The surface that this nanobody covers on SdhE, an FAD assembly factor from a Gammaproteobacteria bacterium, is a patch of helices and their adjoining loops, with hydrophobic side chains flanked by acidic and polar ones. All structures described here are computational predictions, and each outcome is calculated from the modelled interface rather than measured.

Target sequence: MSSPAAEYSELKWRCRRGMLELDILLNDYLDRHYATMSHEQGALFSEVLDYPDQVLLDLLLGNMQSSDVRVNSMITEIQKINQP

Starting binder sequence: QVQLVESGGGLVQTGGSLRLSCAASGRTFSIVLMGWFRQAPGKEREFVSSILIRRGTEFYANSVKGRFTISRDNAKNTVYLQMNSLKAEDTAVYYCAATVRSPGASPGEREYHYWGQGTQVTVSS

The two are predicted to dock like this:
């Protein structure tokens, strides 16, 4: 992995999907968790950010599940930011 | 452009199995996601399953998880849907769909860019 500052900036930039709901959820999740993410969690988040927007949206809306339980767990954590 | 052709539909009894195939042709290198939808008469088309072509990560609607398995053969540009433990409510026309990577595509738009003609699956009790 590159330096922590470069990694954060790359992930932050990738959170910008052009859909307000996705942008808010992804950006807030990253900012709340980045300082404590393990390398494994960061790699998983990077993988999730590579998903097409319709897949990511359907996961977040509960319309589908992944075969990878780690992805499902992360999606659940991202969903929790709906609570102020 | 991409063309999708489904096959493998038919009549099967409750508890039975079928395997659907979707062969892609054309500019298949651009495909990033392939999946299956279904539509029963009088109902809206609904998501069934999809797979990311490069990573192989699979996704399932809650109603089919544990019974259906999606898989791919990248050498043949084909995805499969293995449907086990079939129920009457699985009766529908099943459509293959694909999403392609396209420069300049609007971020945040949700779309499957290409669709097959559909294949009928009928589960009799």
């Amino acid at each position: 992995m590159s330096s922590p500052a470069a990694e954060y900036s790359e992930l932050k930039w990738r959170c910008r999907r052009g859909m307000l709901e996705l942008d808010i959820l992804l950006n807030d999740y990253l900012d709340r968790h980045y300082a404590t993410m393990s390398h494994e969690q960061g790699a998983l988040f990077s993988e999730v950010l590579d998903y097409p927007d319709q897949v990511l949206l359907d996961l977040l809306l509960g319309n589908m599940q992944s075969s990878d339980v780690r992805v499902n767990s992360m999606i659940t954590e991202i969903q929790k930011i709906n609570q102020p | 452009q991409v063309q999708l052709v489904e096959s493998g539909g038919g009549l099967v009894q409750t508890g039975g199995s079928l395997r659907l195939s979707c062969a892609a042709s054309g500019r298949t290198f651009s495909i990033v996601l392939m999946g299956w939808f279904r539509q029963a008469p009088g109902k809206e088309r609904e998501f069934v399953s999809s797979i990311l072509i490069r990573r192989g990560t699979e996704f399932y609607a809650n109603s089919v998880k544990g019974r259906f398995t999606i898989s791919r053969d990248n050498a043949k540009n084909t995805v499969y849907l293995q449907m086990n433990s079939l129920k009457a409510e699985d009766t529908a026309v099943y459509y293959c769909a694909a999403t392609v990577r396209s420069p300049g595509a609007s971020p945040g738009e949700r779309e499957y860019h290409y669709w097959g003609q559909g294949t009928q699956v009928t589960v009799s009790s």

Residues are numbered sequentially along each chain, without an antibody numbering scheme. At the outset, the binder's CDR2 and nearby framework lie against the target between E47 and S67, while CDR1 and CDR3 meet it around Q54. Every edit is in the binder, and each design is built on and compared with the current lead, initially the starting sequence.

The first design carries F59R in CDR2, where the phenylalanine rests against target Y51, V55, L59, M64 and S66. According to the prediction, this variant binds far worse than the current lead. The binder can no longer be placed reliably, so no new contacts can be assigned. A likely reason is that arginine brings a charge into a largely hydrophobic site and removes the ring that fills it.

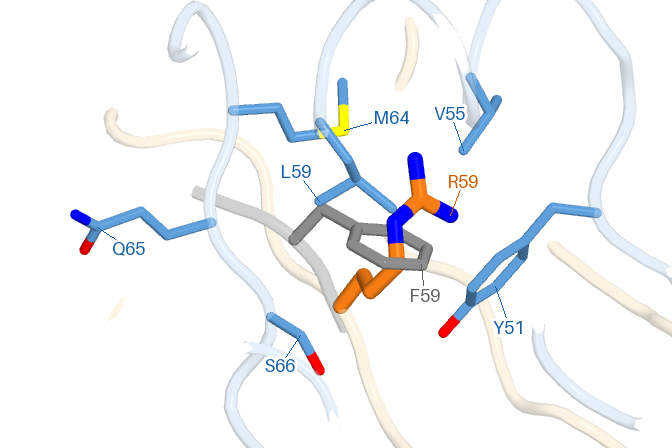
F59R beside target Y51, V55, L59 and M64, with the old side chain gray, the new one orange and target residues blue. Each close-up shows one of several predicted models, with close polar atoms joined by dashes; the text goes by what most predictions agree on, which may be fewer bonds.

G108S adds a small polar side chain at a CDR3 position that has no stable contact with the target. The edit is expected to leave affinity essentially intact. Serine also finds no consistent partner, and the loop apparently does without the flexibility of glycine here.

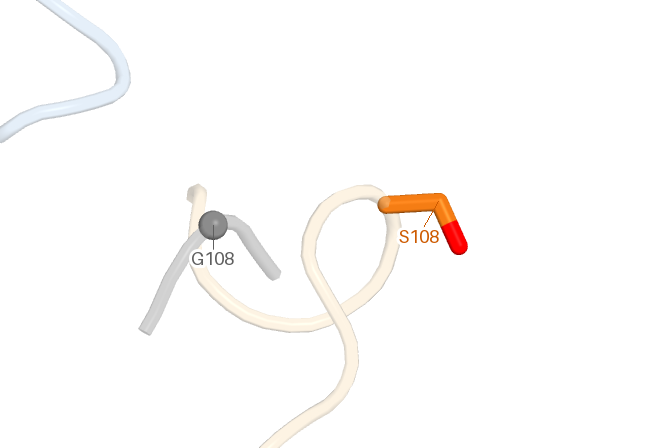
G108S, with the old binder laid onto the new pose and no target residue near enough to draw.

E111Q removes the charge from a CDR3 residue that forms a backbone-mediated hydrogen bond with target Q54. Once it is in the sequence, predicted affinity is about the same. The glutamine only grazes Q54, which suggests that neither the charge nor that bond contributes much.

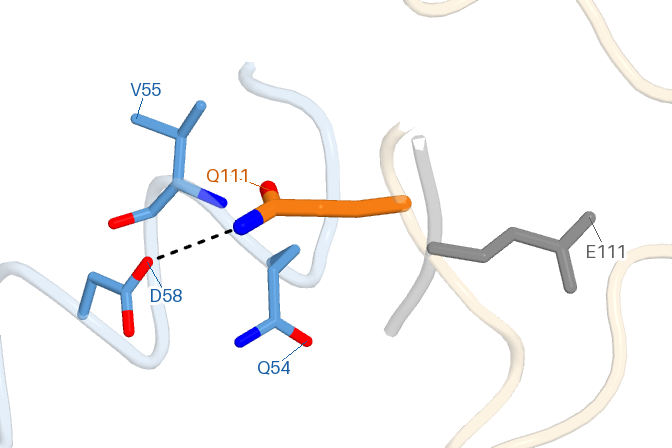
E111Q near target Q54, V55 and D58.

F59T substitutes a small, polar residue for the ring that lies among target Y51, V55, L59 and M64. In the model, the variant binds much more weakly than the current lead. Its position on the target is uncertain. Threonine is uncharged, so the loss of a broad nonpolar surface is probably damaging in itself.

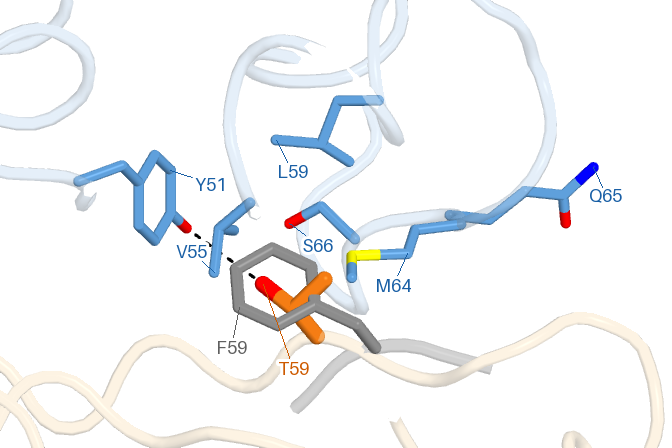
F59T among target Y51, V55, L59 and M64.

T99Y puts a large aromatic residue in place of a CDR3 threonine that hydrogen-bonds to target Q54. It is expected to make little difference to affinity, and the current lead stands. The tyrosine lies against target P52, and binder N62 gains a hydrogen bond to the backbone of target G62. Meanwhile binder L33 leaves target V55, binder R55 loses its salt bridge to target D50, and binder E111 loses its bond to Q54. The gains and losses may roughly cancel.

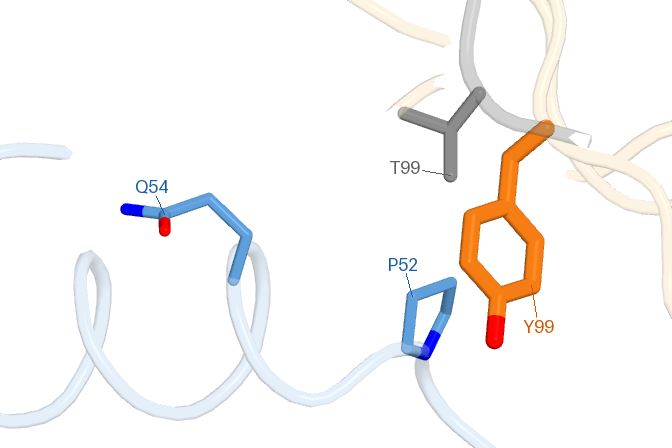
T99Y near target P52 and Q54.

The next design combines R55H and F59Y in CDR2. Binder R55 forms salt bridges with target E47 and D50, and F59 occupies the hydrophobic site beside target Y51. With both edits present, predicted affinity is far lower. No dependable binding arrangement emerges. Histidine is shorter than arginine and mostly neutral, while tyrosine adds a hydroxyl that may be costly to bury, but the two effects cannot be separated.

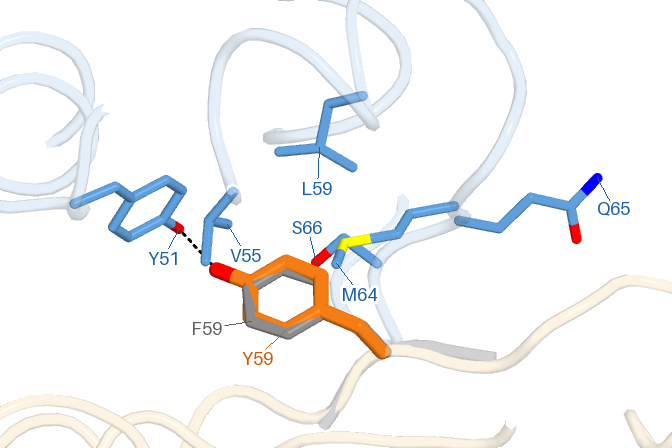
F59Y, from the design that also carries R55H, with target Y51, V55, L59 and M64.

L33W and F59L together enlarge a CDR1 leucine that touches target Q54 and V55 and shrink the ring that spans the site from target Y51 to S66. The prediction has this variant binding far worse than the current lead. Again the complex cannot be modelled with confidence. Tryptophan may crowd its neighbours, leucine may underfill the site, or both.

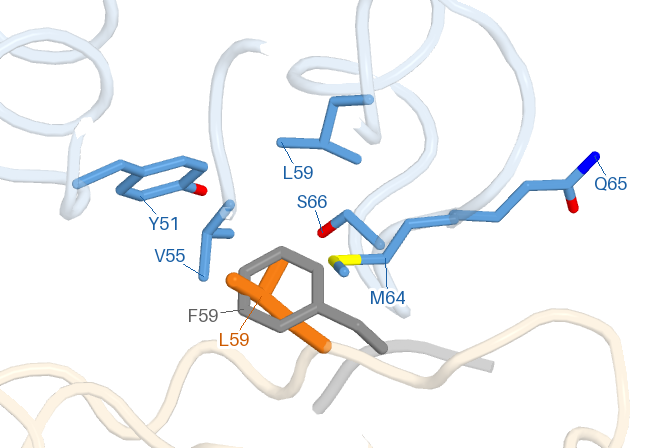
F59L, from the design that also carries L33W, with target Y51, V55, L59 and M64.

F59K places a flexible, positively charged chain where phenylalanine meets target Y51, V55, L59 and M64. It is expected to lower affinity sharply. The binder's placement is unresolved, as with arginine and threonine, and the methylene groups of lysine appear to be no substitute for the ring. The starting sequence remains the current lead.

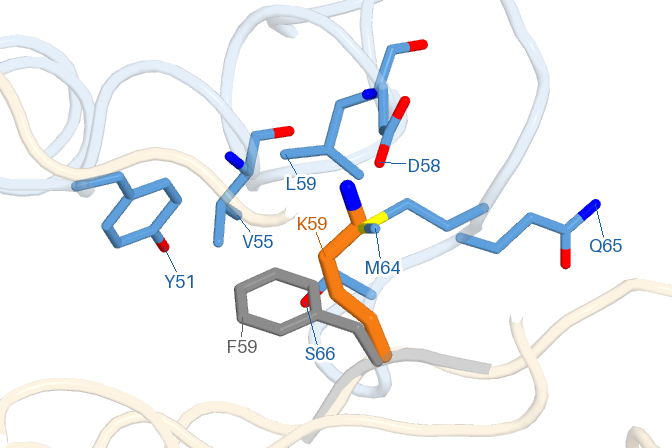
F59K laid onto the earlier design's pose, near target Y51, V55, D58, L59 and M64.

T99I exchanges the hydroxyl-bearing side chain that bonds to target Q54 for a nonpolar one with the same branching. Once it is in the sequence, computed affinity is higher, and this design becomes the current lead. Isoleucine sits against target P52, and the bonds from binder positions 99 and 111 to Q54 are gone. Tyrosine also reaches P52, but the more compact isoleucine seems to do so without disturbing binder L33 and R55.

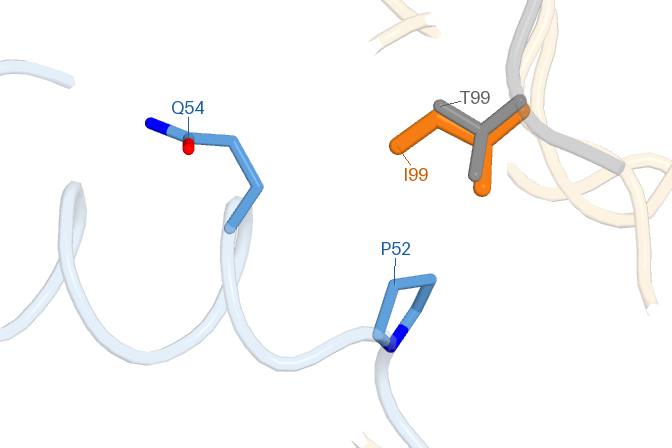
T99I near target P52 and Q54.

P107L replaces a CDR3 proline that only brushes target D53. According to the prediction, the variant binds about as well as the current lead. Leucine makes a similarly marginal contact, now with target R17, and probably buries too little surface to matter.

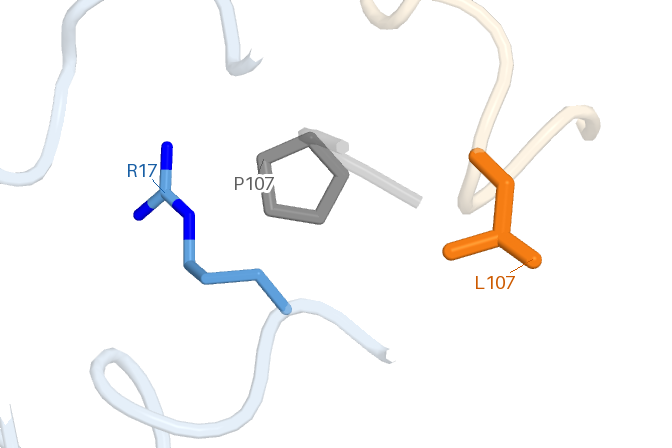
P107L near target R17, with the old binder laid onto the new pose.

P107A puts a methyl side chain at the same position, in place of the ring that skims target D53. Affinity is expected to stay much as it is. Alanine has no persistent target contact. Together with the leucine result, this suggests that the proline's rigidity is dispensable in this lead, and neither edit is kept.

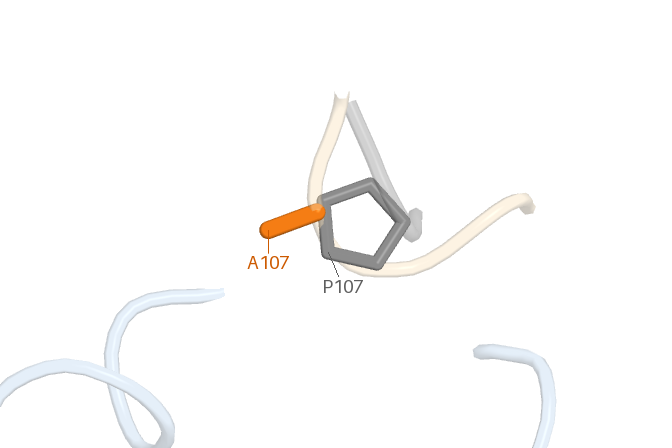
P107A, with no target residue near enough to draw.

R55Y and E58W bring aromatic side chains into CDR2. Binder R55 pairs with the carboxylates of target E47 and D50, while E58 holds target S67 through backbone hydrogen bonds. With the two edits in place, predicted affinity is higher, and both pass into the current lead.

Binder Y55 lies against target E47 and D50 and hydrogen-bonds to D50, while W58 keeps the backbone bonds and adds close contact with S67. Elsewhere, binder R54 forms a salt bridge with D50, binder T57 bonds to E47, and binder L33 meets target P52, although binder K65 loses its bond to target Q65. The rings plausibly add contact area while neighbouring residues take over the acidic partners. Neither edit is tested alone, so the gain belongs to the pair.

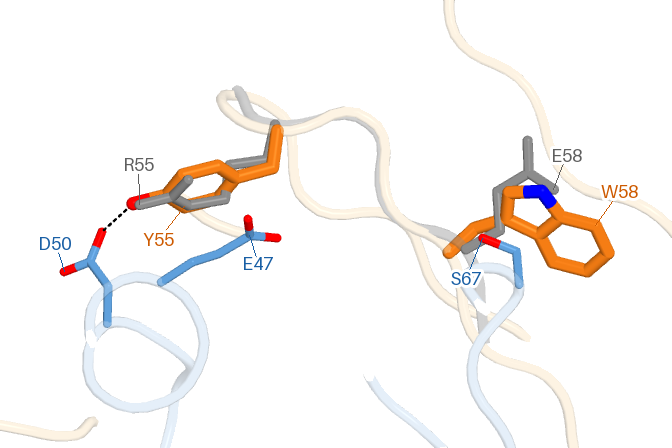
R55Y and E58W with target E47, D50 and S67.

L52Y introduces an aromatic ring at a CDR2 position where leucine touches target Y51. The resulting design is predicted to bind far worse than the current lead. Tyrosine still contacts Y51, but CDR3 loses the backbone hydrogen bond between binder E109 and target Q54, along with the bond from binder R110 to the backbone of target R17. The ring may be too bulky for this position, although the contacts do not establish that.

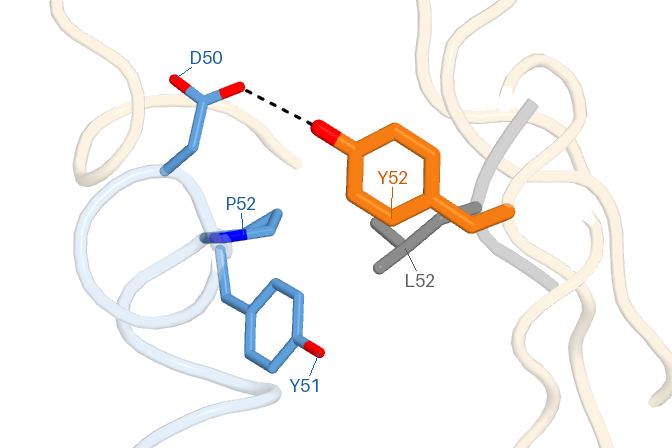
L52Y near target D50, Y51 and P52.

F59I is paired with E109K. In the current lead, binder F59 touches target Y51, V55, L59, M64, Q65 and S66, while binder E109 in CDR3 rests on target P52 and forms backbone hydrogen bonds with D53 and Q54. The pair is expected to lower affinity and is not kept. Isoleucine no longer reaches target L59 or M64, and lysine only skims target R17, G18 and D53. Binder R54 also loses its salt bridge to target D50, and binder R110 lets go of R17 and D53. An incompletely filled hydrophobic site and a loosened CDR3 could each account for the decline.

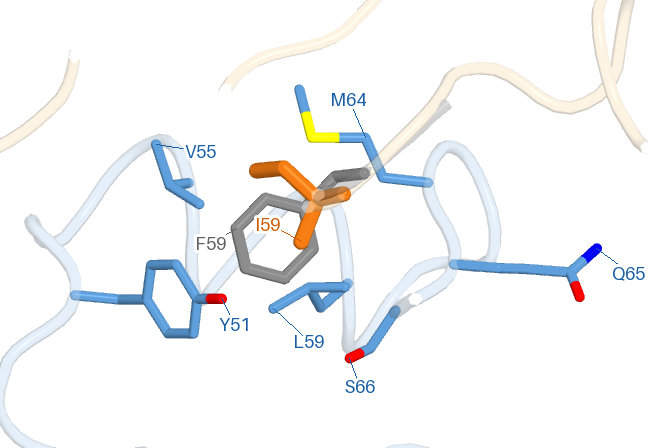
F59I, from the design that also carries E109K, with target Y51, V55, L59 and M64.

L52I moves the branch point of the side chain that touches target Y51 without changing its size. Once it is in the sequence, modelled affinity is higher, and the design becomes the current lead. Isoleucine keeps the Y51 contact while CDR3 changes partners: binder R101 bonds to the backbone of target D50, and binder E111 settles against target P52. The backbone bonds from binder E109 to target D53 and Q54 disappear, as does the bond from binder R110 to target R17. Because L52Y loses some of the same bonds, their loss alone is unlikely to explain its result. The fit of a compact side chain at position 52 seems more relevant.

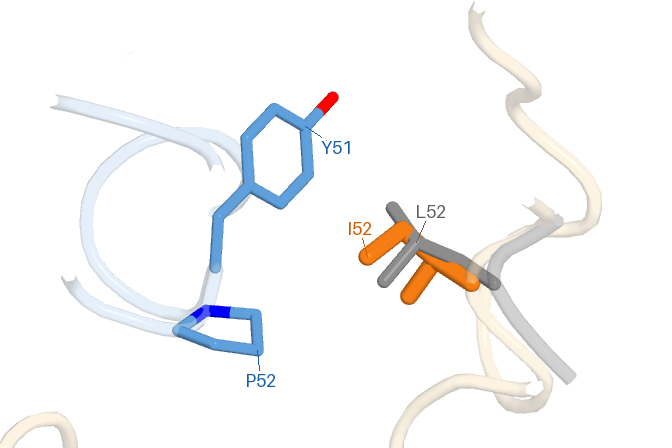
L52I beside target Y51 and P52.

L33I makes the same isomeric exchange in CDR1, where leucine now lies against target P52. According to the prediction, the variant binds far worse than the current lead, and leucine is retained. Isoleucine still touches P52, but binder E111 no longer does, and binder R101 loses its bond to the backbone of target D50. Branching closer to the backbone may disturb the seating of CDR3, though these modest changes do not fully explain so large an effect.

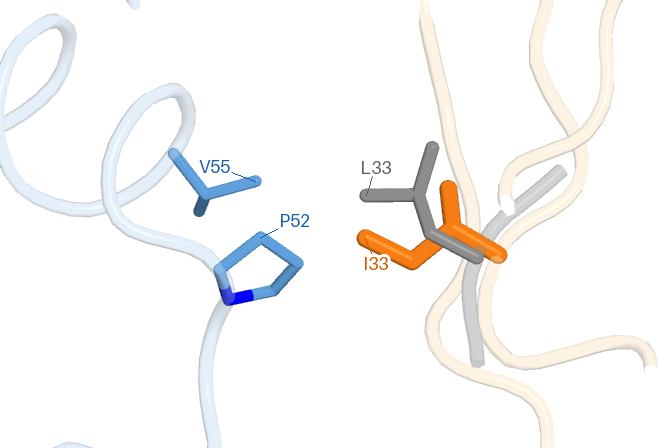
L33I near target P52 and V55.

R101K keeps the positive charge of a CDR3 arginine that forms a salt bridge with target D50 and hydrogen-bonds to its backbone. The edit is expected to leave affinity about the same and is not carried forward. Lysine has no lasting target contact, but binder P107 now meets target W13 and R14, and binder E111 bonds to the backbone of target D53. CDR3 may be compensating with a different set of contacts.

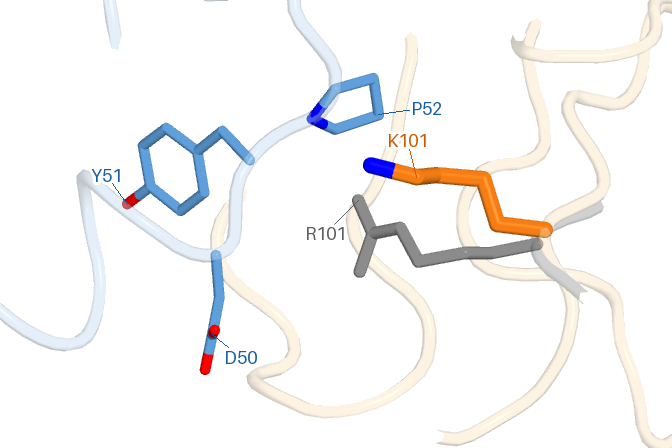
R101K near target D50, Y51 and P52.

The best design overall carries L52I, R55Y, E58W and T99I. It is predicted to bind far better than the starting nanobody, and its interface is modelled with confidence.

Final binder sequence: QVQLVESGGGLVQTGGSLRLSCAASGRTFSIVLMGWFRQAPGKEREFVSSIIIRYGTWFYANSVKGRFTISRDNAKNTVYLQMNSLKAEDTAVYYCAAIVRSPGASPGEREYHYWGQGTQVTVSS

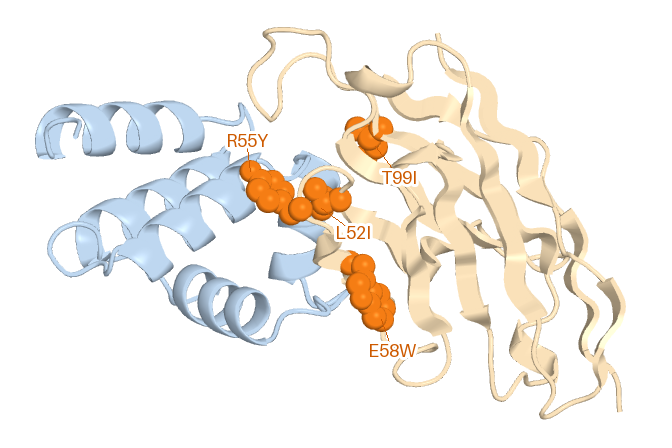
The whole final complex, with the target pale blue, the binder pale orange and side chains that differ from the start shown as orange spheres.

The predictions favor a binder built around phenylalanine at position 59, filling the site formed by target Y51, V55, L59 and M64. Charged or small polar replacements fare very poorly, and other hydrophobic or aromatic residues, tested only alongside other edits, also appear in weaker predicted binders. Around target Y51 and P52, the preference is for aliphatic side chains of particular shapes: isoleucine at binder positions 52 and 99, and leucine at 33. Tyrosine at 52 and isoleucine at 33 are best avoided.

At the edges of this patch, the models favor binder Y55 and W58 as a pair, with R54, Y55 and T57 supplying polar partners for target E47 and D50, and the backbone of binder residues 58 and 60 bonding to target S67 and Q65. Binder positions 101, 107, 108 and 111 tolerate the substitutions tried, and hydrogen bonds to target Q54 appear expendable. Predicted affinity depends most clearly on a close nonpolar fit against the target from Y51 to M64.